User: Which surface of the DUF6950 domain-containing protein from Paracoccaceae does this antibody Fv cover?

Target: MTPLYVELNRWRRLTYRWGEADCVTLCADWCARCGWPDPAADLRLTYESMSECQRVTRFFSDPLAVVAPRMAAAGLALTAQPVAGDVGIVLQIAPGVTRPHAALCLGETWAVKETSGAVTAFRPQKVLAAWGVGYAHP

Starting design: VH: EVQLVESGGGLVQPGGSLRLSCAASGFTVSDYHMHWVRQAPGKGLEWVGALAIVGITHYNSNLKSRFTISRDTSKNTVYLQMNSLRAEDTAVYYCARAAGISRPNDLLYWGQGTLVTVSS VL: DIQMTQSPSSLSASVGDRVTITCRASESVSKYLSWYQQKPGKAPKLLIYNADNLESGVPSRFSGSGSGTDFTLTISSLQPEDFATYYCKQNSGPSSTFGQGTKVEIK

Modelled complex:
């Protein structure tokens, strides 16, 4: 079993918890498990709900302002061609879902930890930004 | 109690190879980032590289072509394979464990070190 | 690789002195910087992580500050056991770089 699928199984076993095990913090966990400094270190345990997440971080209204500086500070570089193991911000994971999500690239599809606790692979309407993690490079 | 014990150091000729071992107890090596750090006699610390939880390795760019970090989970041991050794590789080699999963580069636990001497 | 430069390379101080050591990075490392203490013949000991967080079990006379490229380790009142060499280490990315060290000696 590849490390990527081991991570997805780890996500499936976790209960969704805002600020502890949500789409942002789990993608940050993956970065850290690949050896990068934790890009979400200052966000952890600062919110306990969706509304508090928006109030404290403003992720749902301006996800790039939250994520991009932290990814840059951790040394993760933007990529225009994400590959399996990269992380990103994706929009419209399903019809009617307008809020952004942090997601783990599986190749053509992206995995998201959903508030239900499910881990679902989907093809997003848009990848707003992605960062190279260095998992799937020769 | 977390413990790290390095072994395998000694005298080796230039151009030779040596494999260092870091035997761990009190934790499972595959659950934490593991690092090698070296220190030449009378000199400062030099980061050698790391083995991430997921199995990806990262190296000091100057050492990347000659050094390889690996682990054997069944023996709870991390290795440093050193090839094409040079006199400047003479150092005490430390094994270190990261503080936690979200702090992969904060080296909280260290072994005692093992001395490698590269001399003709 | 990101270069880390410590100042001074050595200093002499008396017990009770306030000691300040600086570390400069060749490019921004944000707050991803740690400080270590090393005594002769011993492995290093982690003191400070993420620039300004005190590691558990480390005396409160140690403190860190800084962000970006410039960082400071301060010992507010030097104790006999603090005579050692101190290293910063940048952690901006999966690769790390130590500074060259600052030796703190008895005056």
């Amino acid at each position: 079993m590849t490390p990527l699928y081991v991570e997805l199984n780890r996500w499936r076993r976790l209960t969704y918890r805002w600020g502890e095990a949500d789409c942002v913090t789990l993608c940050a966990d993956w970065c850290a498990r690949c050896g990068w400094p934790d890009p979400a270190a200052d966000l952890r345990l600062t919110y306990e709900s969706m509304s508090e997440c928006q109030r404290v971080t403003r992720f749902f209204s301006d996800p790039l302002a939250v994520v991009a500086p932290r990814m840059a500070a951790a040394g993760l570089a933007l990529t225009a061609q994400p590959v399996a193991g990269d992380v990103g911000i994706v929009l419209q994971i399903a019809p009617g879902v307008t809020r952004p999500h942090a997601a783990l690239c599986l190749g053509e599809t992206w995995a998201v930890k959903e508030t239900s606790g499910a881990v679902t692979a989907f093809r997003p309407q848009k990848v707003l930004a992605a960062w190279g993690v260095g998992y799937a490079h020769p | 109690e977390v413990q790290l014990v390095e072994s395998g150091g000694g005298l080796v000729q230039p151009g030779g190879s040596l494999r260092l071992s870091c035997a761990a107890s009190g934790f499972t090596v595959s659950d934490y980032h593991m690092h090698w750090v070296r220190q030449a006699p009378g000199k400062g610390l030099e980061w050698v590289g790391a083995l991430a939880i997921v199995g990806i390795t990262h190296y000091n760019s100057n050492l990347k072509s000659r050094f390889t970090i690996s682990r054997d989970t069944s023996k709870n041991t991390v290795y440093l394979q050193m090839n094409s050794l040079r006199a400047e590789d003479t150092a005490v080699y430390y094994c270190a464990r990261a503080a936690g999963i979200s702090r992969p580069n904060d080296l909280l636990y260290w072994g005692q070190g093992t001395l490698v001497t590269v001399s003709s | 690789d990101i270069q880390m430069t410590q100042s001074p390379s050595s200093l002499s101080a008396s017990v009770g002195d306030r000691v300040t050591i600086t570390c400069r990075a060749s490019e921004s490392v944000s707050k991803y910087l740690s400080w270590y203490q090393q005594k002769p013949g011993k492995a290093p000991k982690l003191l400070i992580y993420n620039a300004d967080n005190l590691e558990s079990g480390v005396p409160s006379r140690f403190s860190g500050s800084g962000s970006g490229t410039d960082f400071t380790l301060t010992i507010s009142s030097l104790q006999p056991e603090d005579f050692a060499t101190y290293y910063c280490k940048q952690n901006s990315g999966p690769s790390s770089t130590f500074g060259q060290g600052t030796k703190v000696e008895i005056k």

Model: It covers the target's helix around A32, R33 and C34, the following loop from G35 to D38, and a neighbouring helical patch at A73 and A74. Numbering is sequential along each chain. All structures and outcomes here are computed predictions, untested by experiment.

User: The first round is heavy-chain S102Y, in CDR-H3, where serine rests against target D38. Gain, loss or wash?

Model: A predicted gain, making this the best design so far. Tyrosine hydrogen-bonds to target D29 and packs against D29, A32, D38 and R44. Its ring probably covers surface that serine cannot reach.

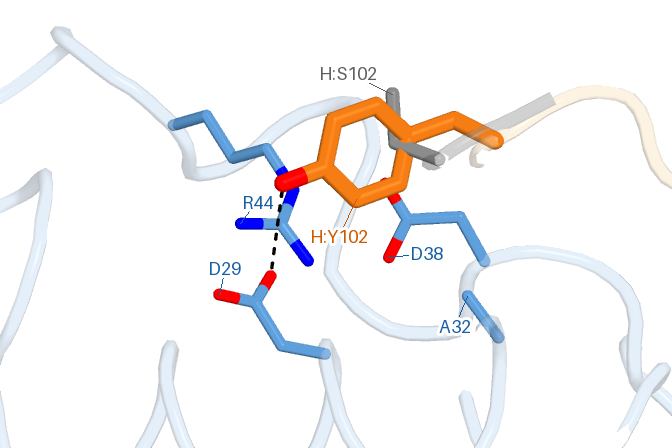
Heavy-chain S102Y beside target D29, A32, D38 and R44, with the old side chain gray, the new one orange and target residues blue. Dashes in these pictures mark polar contacts in a single prediction; the discussion ignores those that don't recur across predictions.

User: Heavy-chain Y102S/P104N removes that ring and replaces a proline lying against target G35. Can it out-bind the best design so far?

Model: No, it is predicted to fall short. Asparagine hydrogen-bonds to the target backbone at A32 and W36, but serine only grazes D38. Losing the ring is the likely cost, so asparagine's own effect is unclear.

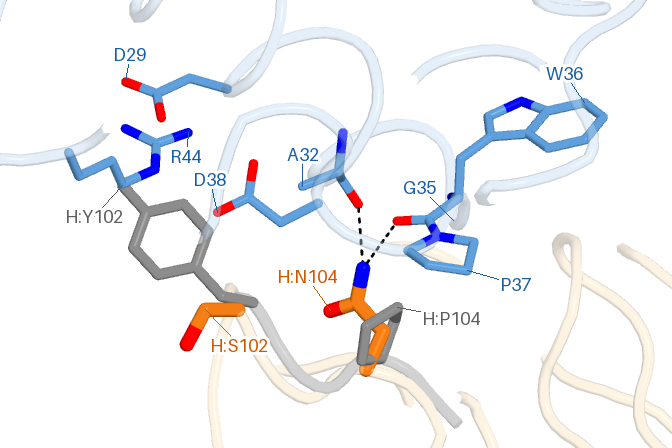
Heavy-chain Y102S/P104N near target D29, A32, G35, W36, D38 and R44.

User: Does heavy-chain P104L, replacing that same proline with Y102 kept, lose or gain affinity?

Model: It loses a great deal of predicted affinity. Leucine touches target A32 as well as G35, so its contacts don't explain the drop. It may be too bulky here, or reshape CDR-H3.

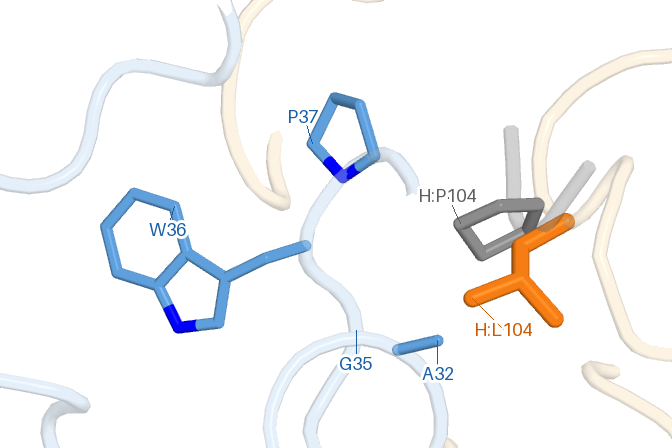
Heavy-chain P104L near target A32, G35, W36 and P37.

User: Heavy-chain I101, in CDR-H3, only brushes target A32 and R33. Is I101L worth pursuing?

Model: Not on its own, as predicted binding is about unchanged. Leucine sits more snugly against both residues, apparently adding little.

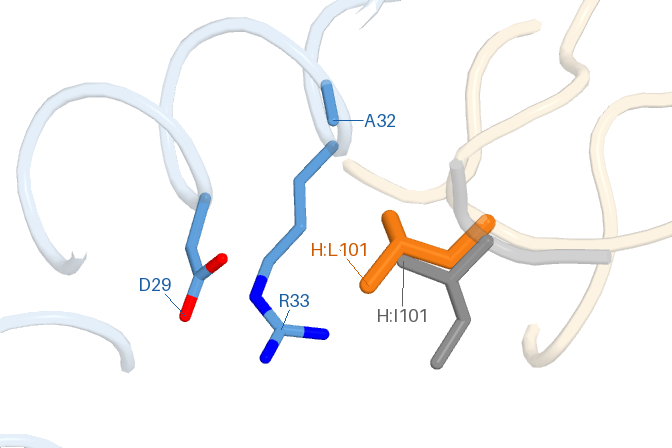
Heavy-chain I101L near target D29, A32 and R33.

User: Light-chain P94, in CDR-L3, lies against target G35 and W36. Is the design a worse binder after P94L?

Model: No, it is predicted to bind about the same. Leucine covers the same residues, so proline's ring seems dispensable.

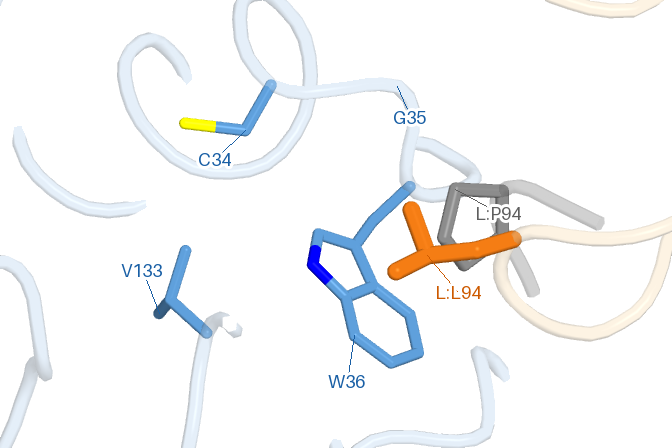
Light-chain P94L near target C34, G35, W36 and V133.

User: Next, heavy-chain Y102D comes with light-chain Y32R, whose CDR-L1 tyrosine contacts target P37, A73 and A74. Gain, loss or wash?

Model: A large predicted loss. The aspartate hardly reaches target D38. Arginine keeps P37 and A74 and hydrogen-bonds to A73's backbone, while light-chain S30 loses A73. Removing the heavy-chain ring and putting an acid near target D29 and D38 plausibly hurts, but the substitutions' shares can't be separated.

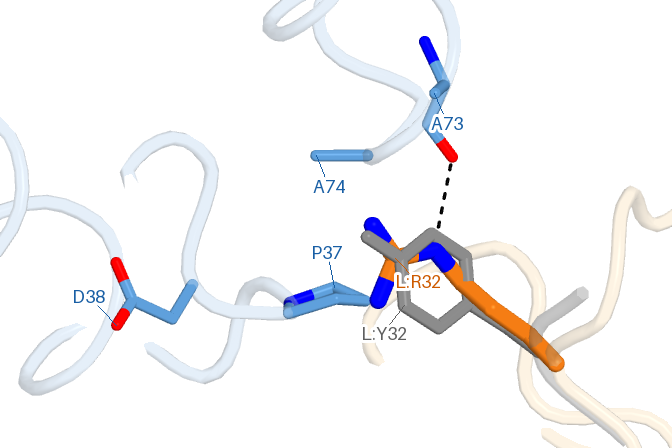
Light-chain Y32R near target P37, D38, A73 and A74.

User: Light-chain S92, in CDR-L3, skims target P37, A73, A74 and G75. Can S92T out-bind the best design so far?

Model: No, the prediction is a tie. Threonine's contacts are just as faint, suggesting its extra methyl finds nothing to fill.

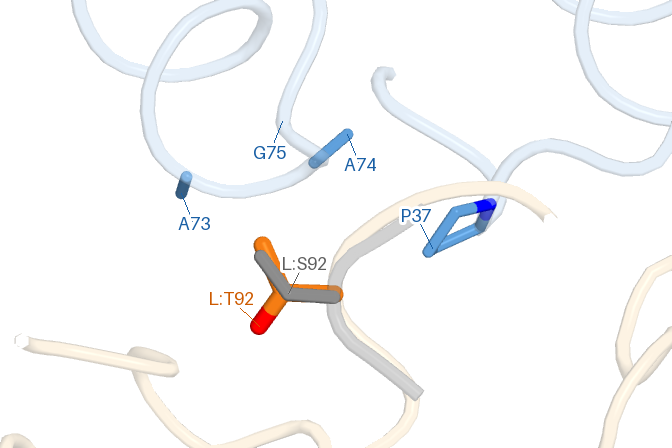
Light-chain S92T near target P37, A73, A74 and G75.

User: Heavy-chain I56, in CDR-H2, packs against target C34 and Y135, while I101 brushes A32 and R33. Does I56T/I101F lose or gain affinity?

Model: It loses predicted affinity. Threonine trades that packing for a hydrogen bond to target C34's backbone, and phenylalanine contacts D29, A32 and R33. The lost hydrophobic contact may outweigh the additions, including new light-chain hydrogen bonds, though either substitution could be responsible.

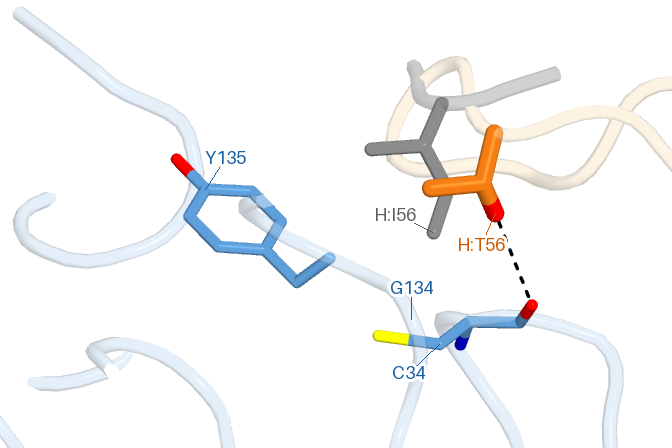
Heavy-chain I56T near target C34, G134 and Y135.

User: Heavy-chain N105, in CDR-H3, just grazes target G35. Is N105D worth pursuing?

Model: No, it is predicted to bind worse. Aspartate grazes target G35 and P37, and light-chain Y32 and S92 gain hydrogen bonds to the target backbone. Those contacts don't explain the loss; an unpartnered charge might.

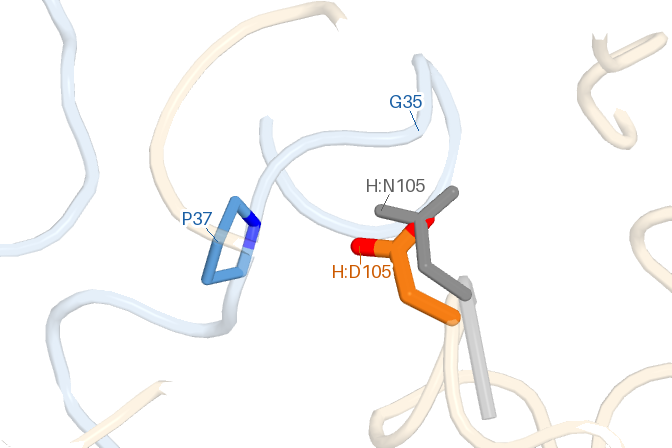
Heavy-chain N105D near target G35 and P37.

User: Light-chain Y32W enlarges the ring over target P37, A73 and A74. Is that a worse binder?

Model: No, modelled binding is about the same. Tryptophan keeps P37 and A74 and swaps packing on A73 for a hydrogen bond to its backbone, apparently an even trade.

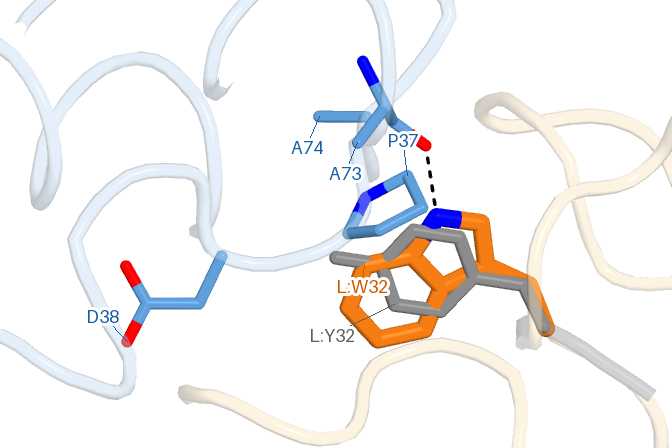
Light-chain Y32W near target P37, D38, A73 and A74.

User: Heavy-chain A52V/Y102F changes a CDR-H2 alanine touching target C34 and the tyrosine bonded to D29. Gain, loss or wash?

Model: A predicted wash. Valine adds target G35, while heavy-chain I53 loses a backbone hydrogen bond to R33. Phenylalanine loses the D29 bond but keeps the packing. The ring may matter more than the hydroxyl, though the substitutions could offset each other.

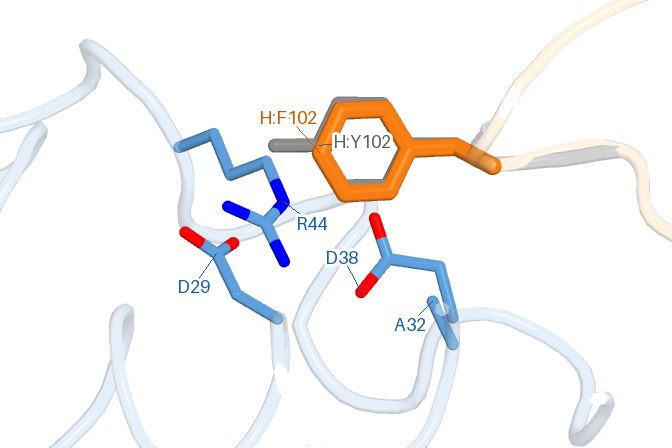
Heavy-chain Y102F near target D29, A32, D38 and R44.

User: Heavy-chain A52G removes the methyl against target C34, and light-chain S92D changes the serine skimming P37 and A73 to G75. Can the pair out-bind the best design so far?

Model: No, it falls far short in the prediction. Glycine makes no stable contact, and aspartate stays peripheral. Heavy-chain I53 and V54 lose backbone hydrogen bonds to target R33, and heavy-chain H33 shifts its bond from target A32 to G35. CDR-H2 may be unseated, though the new charge could also contribute.

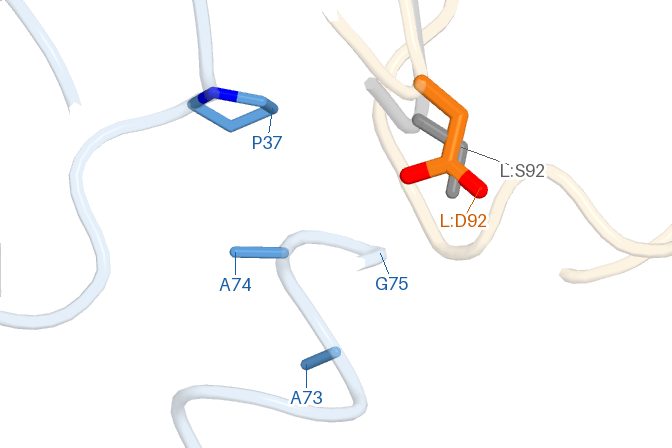
Light-chain S92D near target P37, A73, A74 and G75.

User: Heavy-chain H58, in CDR-H2, hydrogen-bonds to target C34's backbone, and I101 brushes A32 and R33. Does H58Y/I101L lose or gain affinity?

Model: It gains predicted affinity and becomes the best design so far. Tyrosine keeps the bond, leucine packs against target A32 and R33, and heavy-chain V54 now reaches target P3. Since I101L alone was neutral, H58Y or the pairing probably accounts for it, perhaps by seating CDR-H2 better.

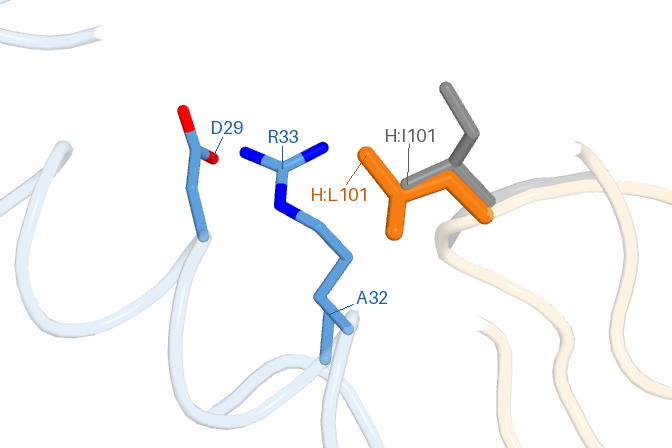
Heavy-chain I101L near target D29, A32 and R33.

User: Heavy-chain P104 now rests on target G35 and P37. Is P104S worth pursuing?

Model: Not for binding, which is predicted to hold level. Serine gives up P37 but touches G35 and hydrogen-bonds to its backbone. Given leucine's result, compactness seems to matter more than proline itself.

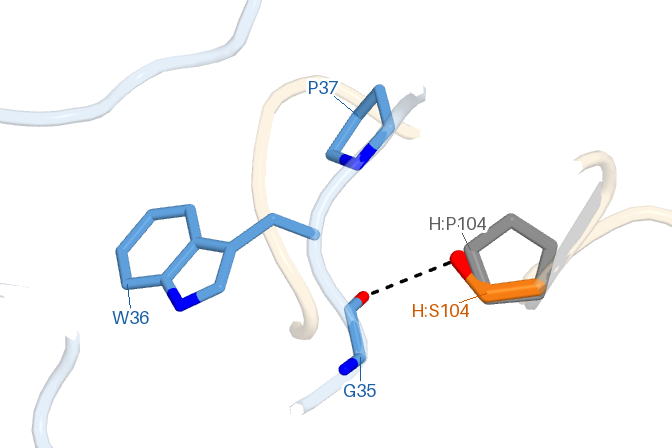
Heavy-chain P104S near target G35, W36 and P37.

User: Heavy-chain Y102 now hydrogen-bonds to target D29 and R44, besides packing on them, A32 and D38. Is the design a worse binder after Y102W?

Model: No, it is expected to bind about the same. Tryptophan bonds to D29 and packs against D38 and R44, suggesting another large ring serves equally well.

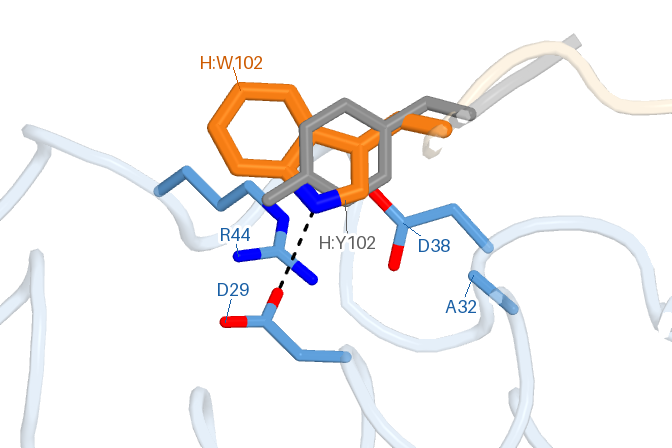
Heavy-chain Y102W near target D29, A32, D38 and R44.

User: Heavy-chain Y102F, alone this round, removes the hydroxyl from that same tyrosine. Gain, loss or wash?

Model: A predicted wash. Both hydrogen bonds disappear, but packing on target D29, A32, D38 and R44 remains. This points to the ring as the source of the benefit.

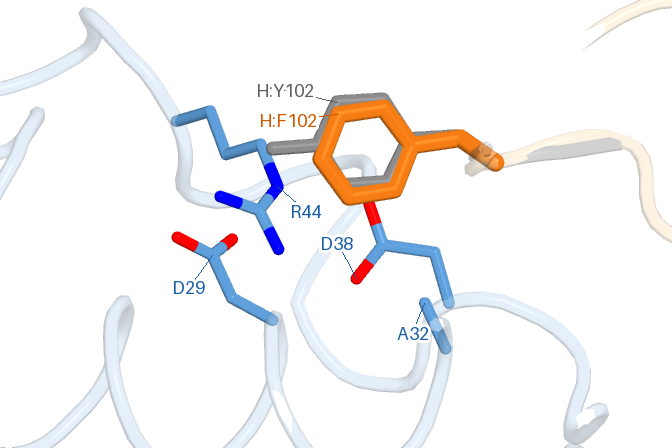
Heavy-chain Y102F near target D29, A32, D38 and R44.

User: Light-chain P94M replaces the proline against target G35 and W36. Can it out-bind the best design so far?

Model: No, it is predicted to fall short. Methionine touches the same residues, as the tolerated leucine did, so contacts don't explain it. Its flexibility may be a cost.

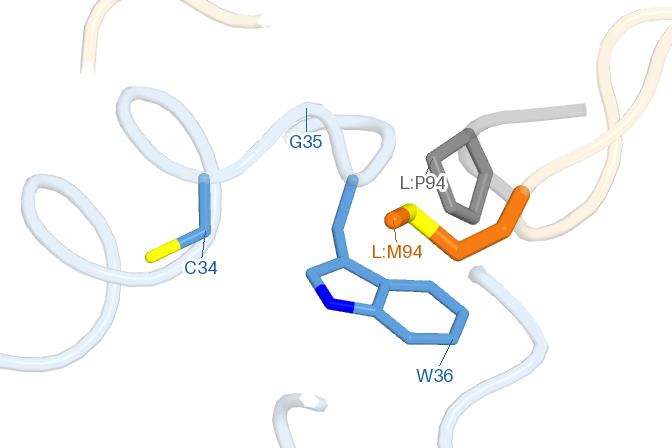
Light-chain P94M near target C34, G35 and W36.

User: Which design is best overall, and what does this target want?

Model: The best carries heavy-chain H58Y/I101L/S102Y. It is predicted to bind far better than the start, with a confidently modelled interface.

Final design: VH: EVQLVESGGGLVQPGGSLRLSCAASGFTVSDYHMHWVRQAPGKGLEWVGALAIVGITYYNSNLKSRFTISRDTSKNTVYLQMNSLRAEDTAVYYCARAAGLYRPNDLLYWGQGTLVTVSS VL: DIQMTQSPSSLSASVGDRVTITCRASESVSKYLSWYQQKPGKAPKLLIYNADNLESGVPSRFSGSGSGTDFTLTISSLQPEDFATYYCKQNSGPSSTFGQGTKVEIK

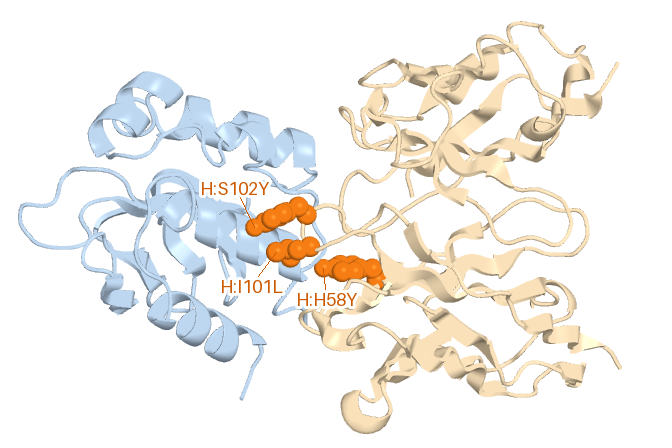
The whole final complex, with the target pale blue, the binder pale orange and side chains that differ from the start as orange spheres.

The predictions favor an aromatic ring at heavy-chain 102, over target D29, A32, D38 and R44, with hydrogen bonding optional. They favor heavy-chain Y58, bonded to target C34's backbone, alongside L101, and a compact proline or serine at heavy-chain 104. Hydrophobic heavy-chain A52, V54 and I56 cover the target's helix end around C34. Light-chain 32 suits tyrosine or tryptophan over target P37 and A74, and light-chain 94 suits proline or leucine.

They disfavor leucine at heavy-chain 104, aspartate at heavy-chain 105, methionine at light-chain 94, and losing the ring at heavy-chain 102. Heavy-chain A52G, I56T and I101F and light-chain Y32R and S92D are suspect, but appear only in pairs. Throughout, extra hydrogen bonds alone are a poor guide to predicted affinity.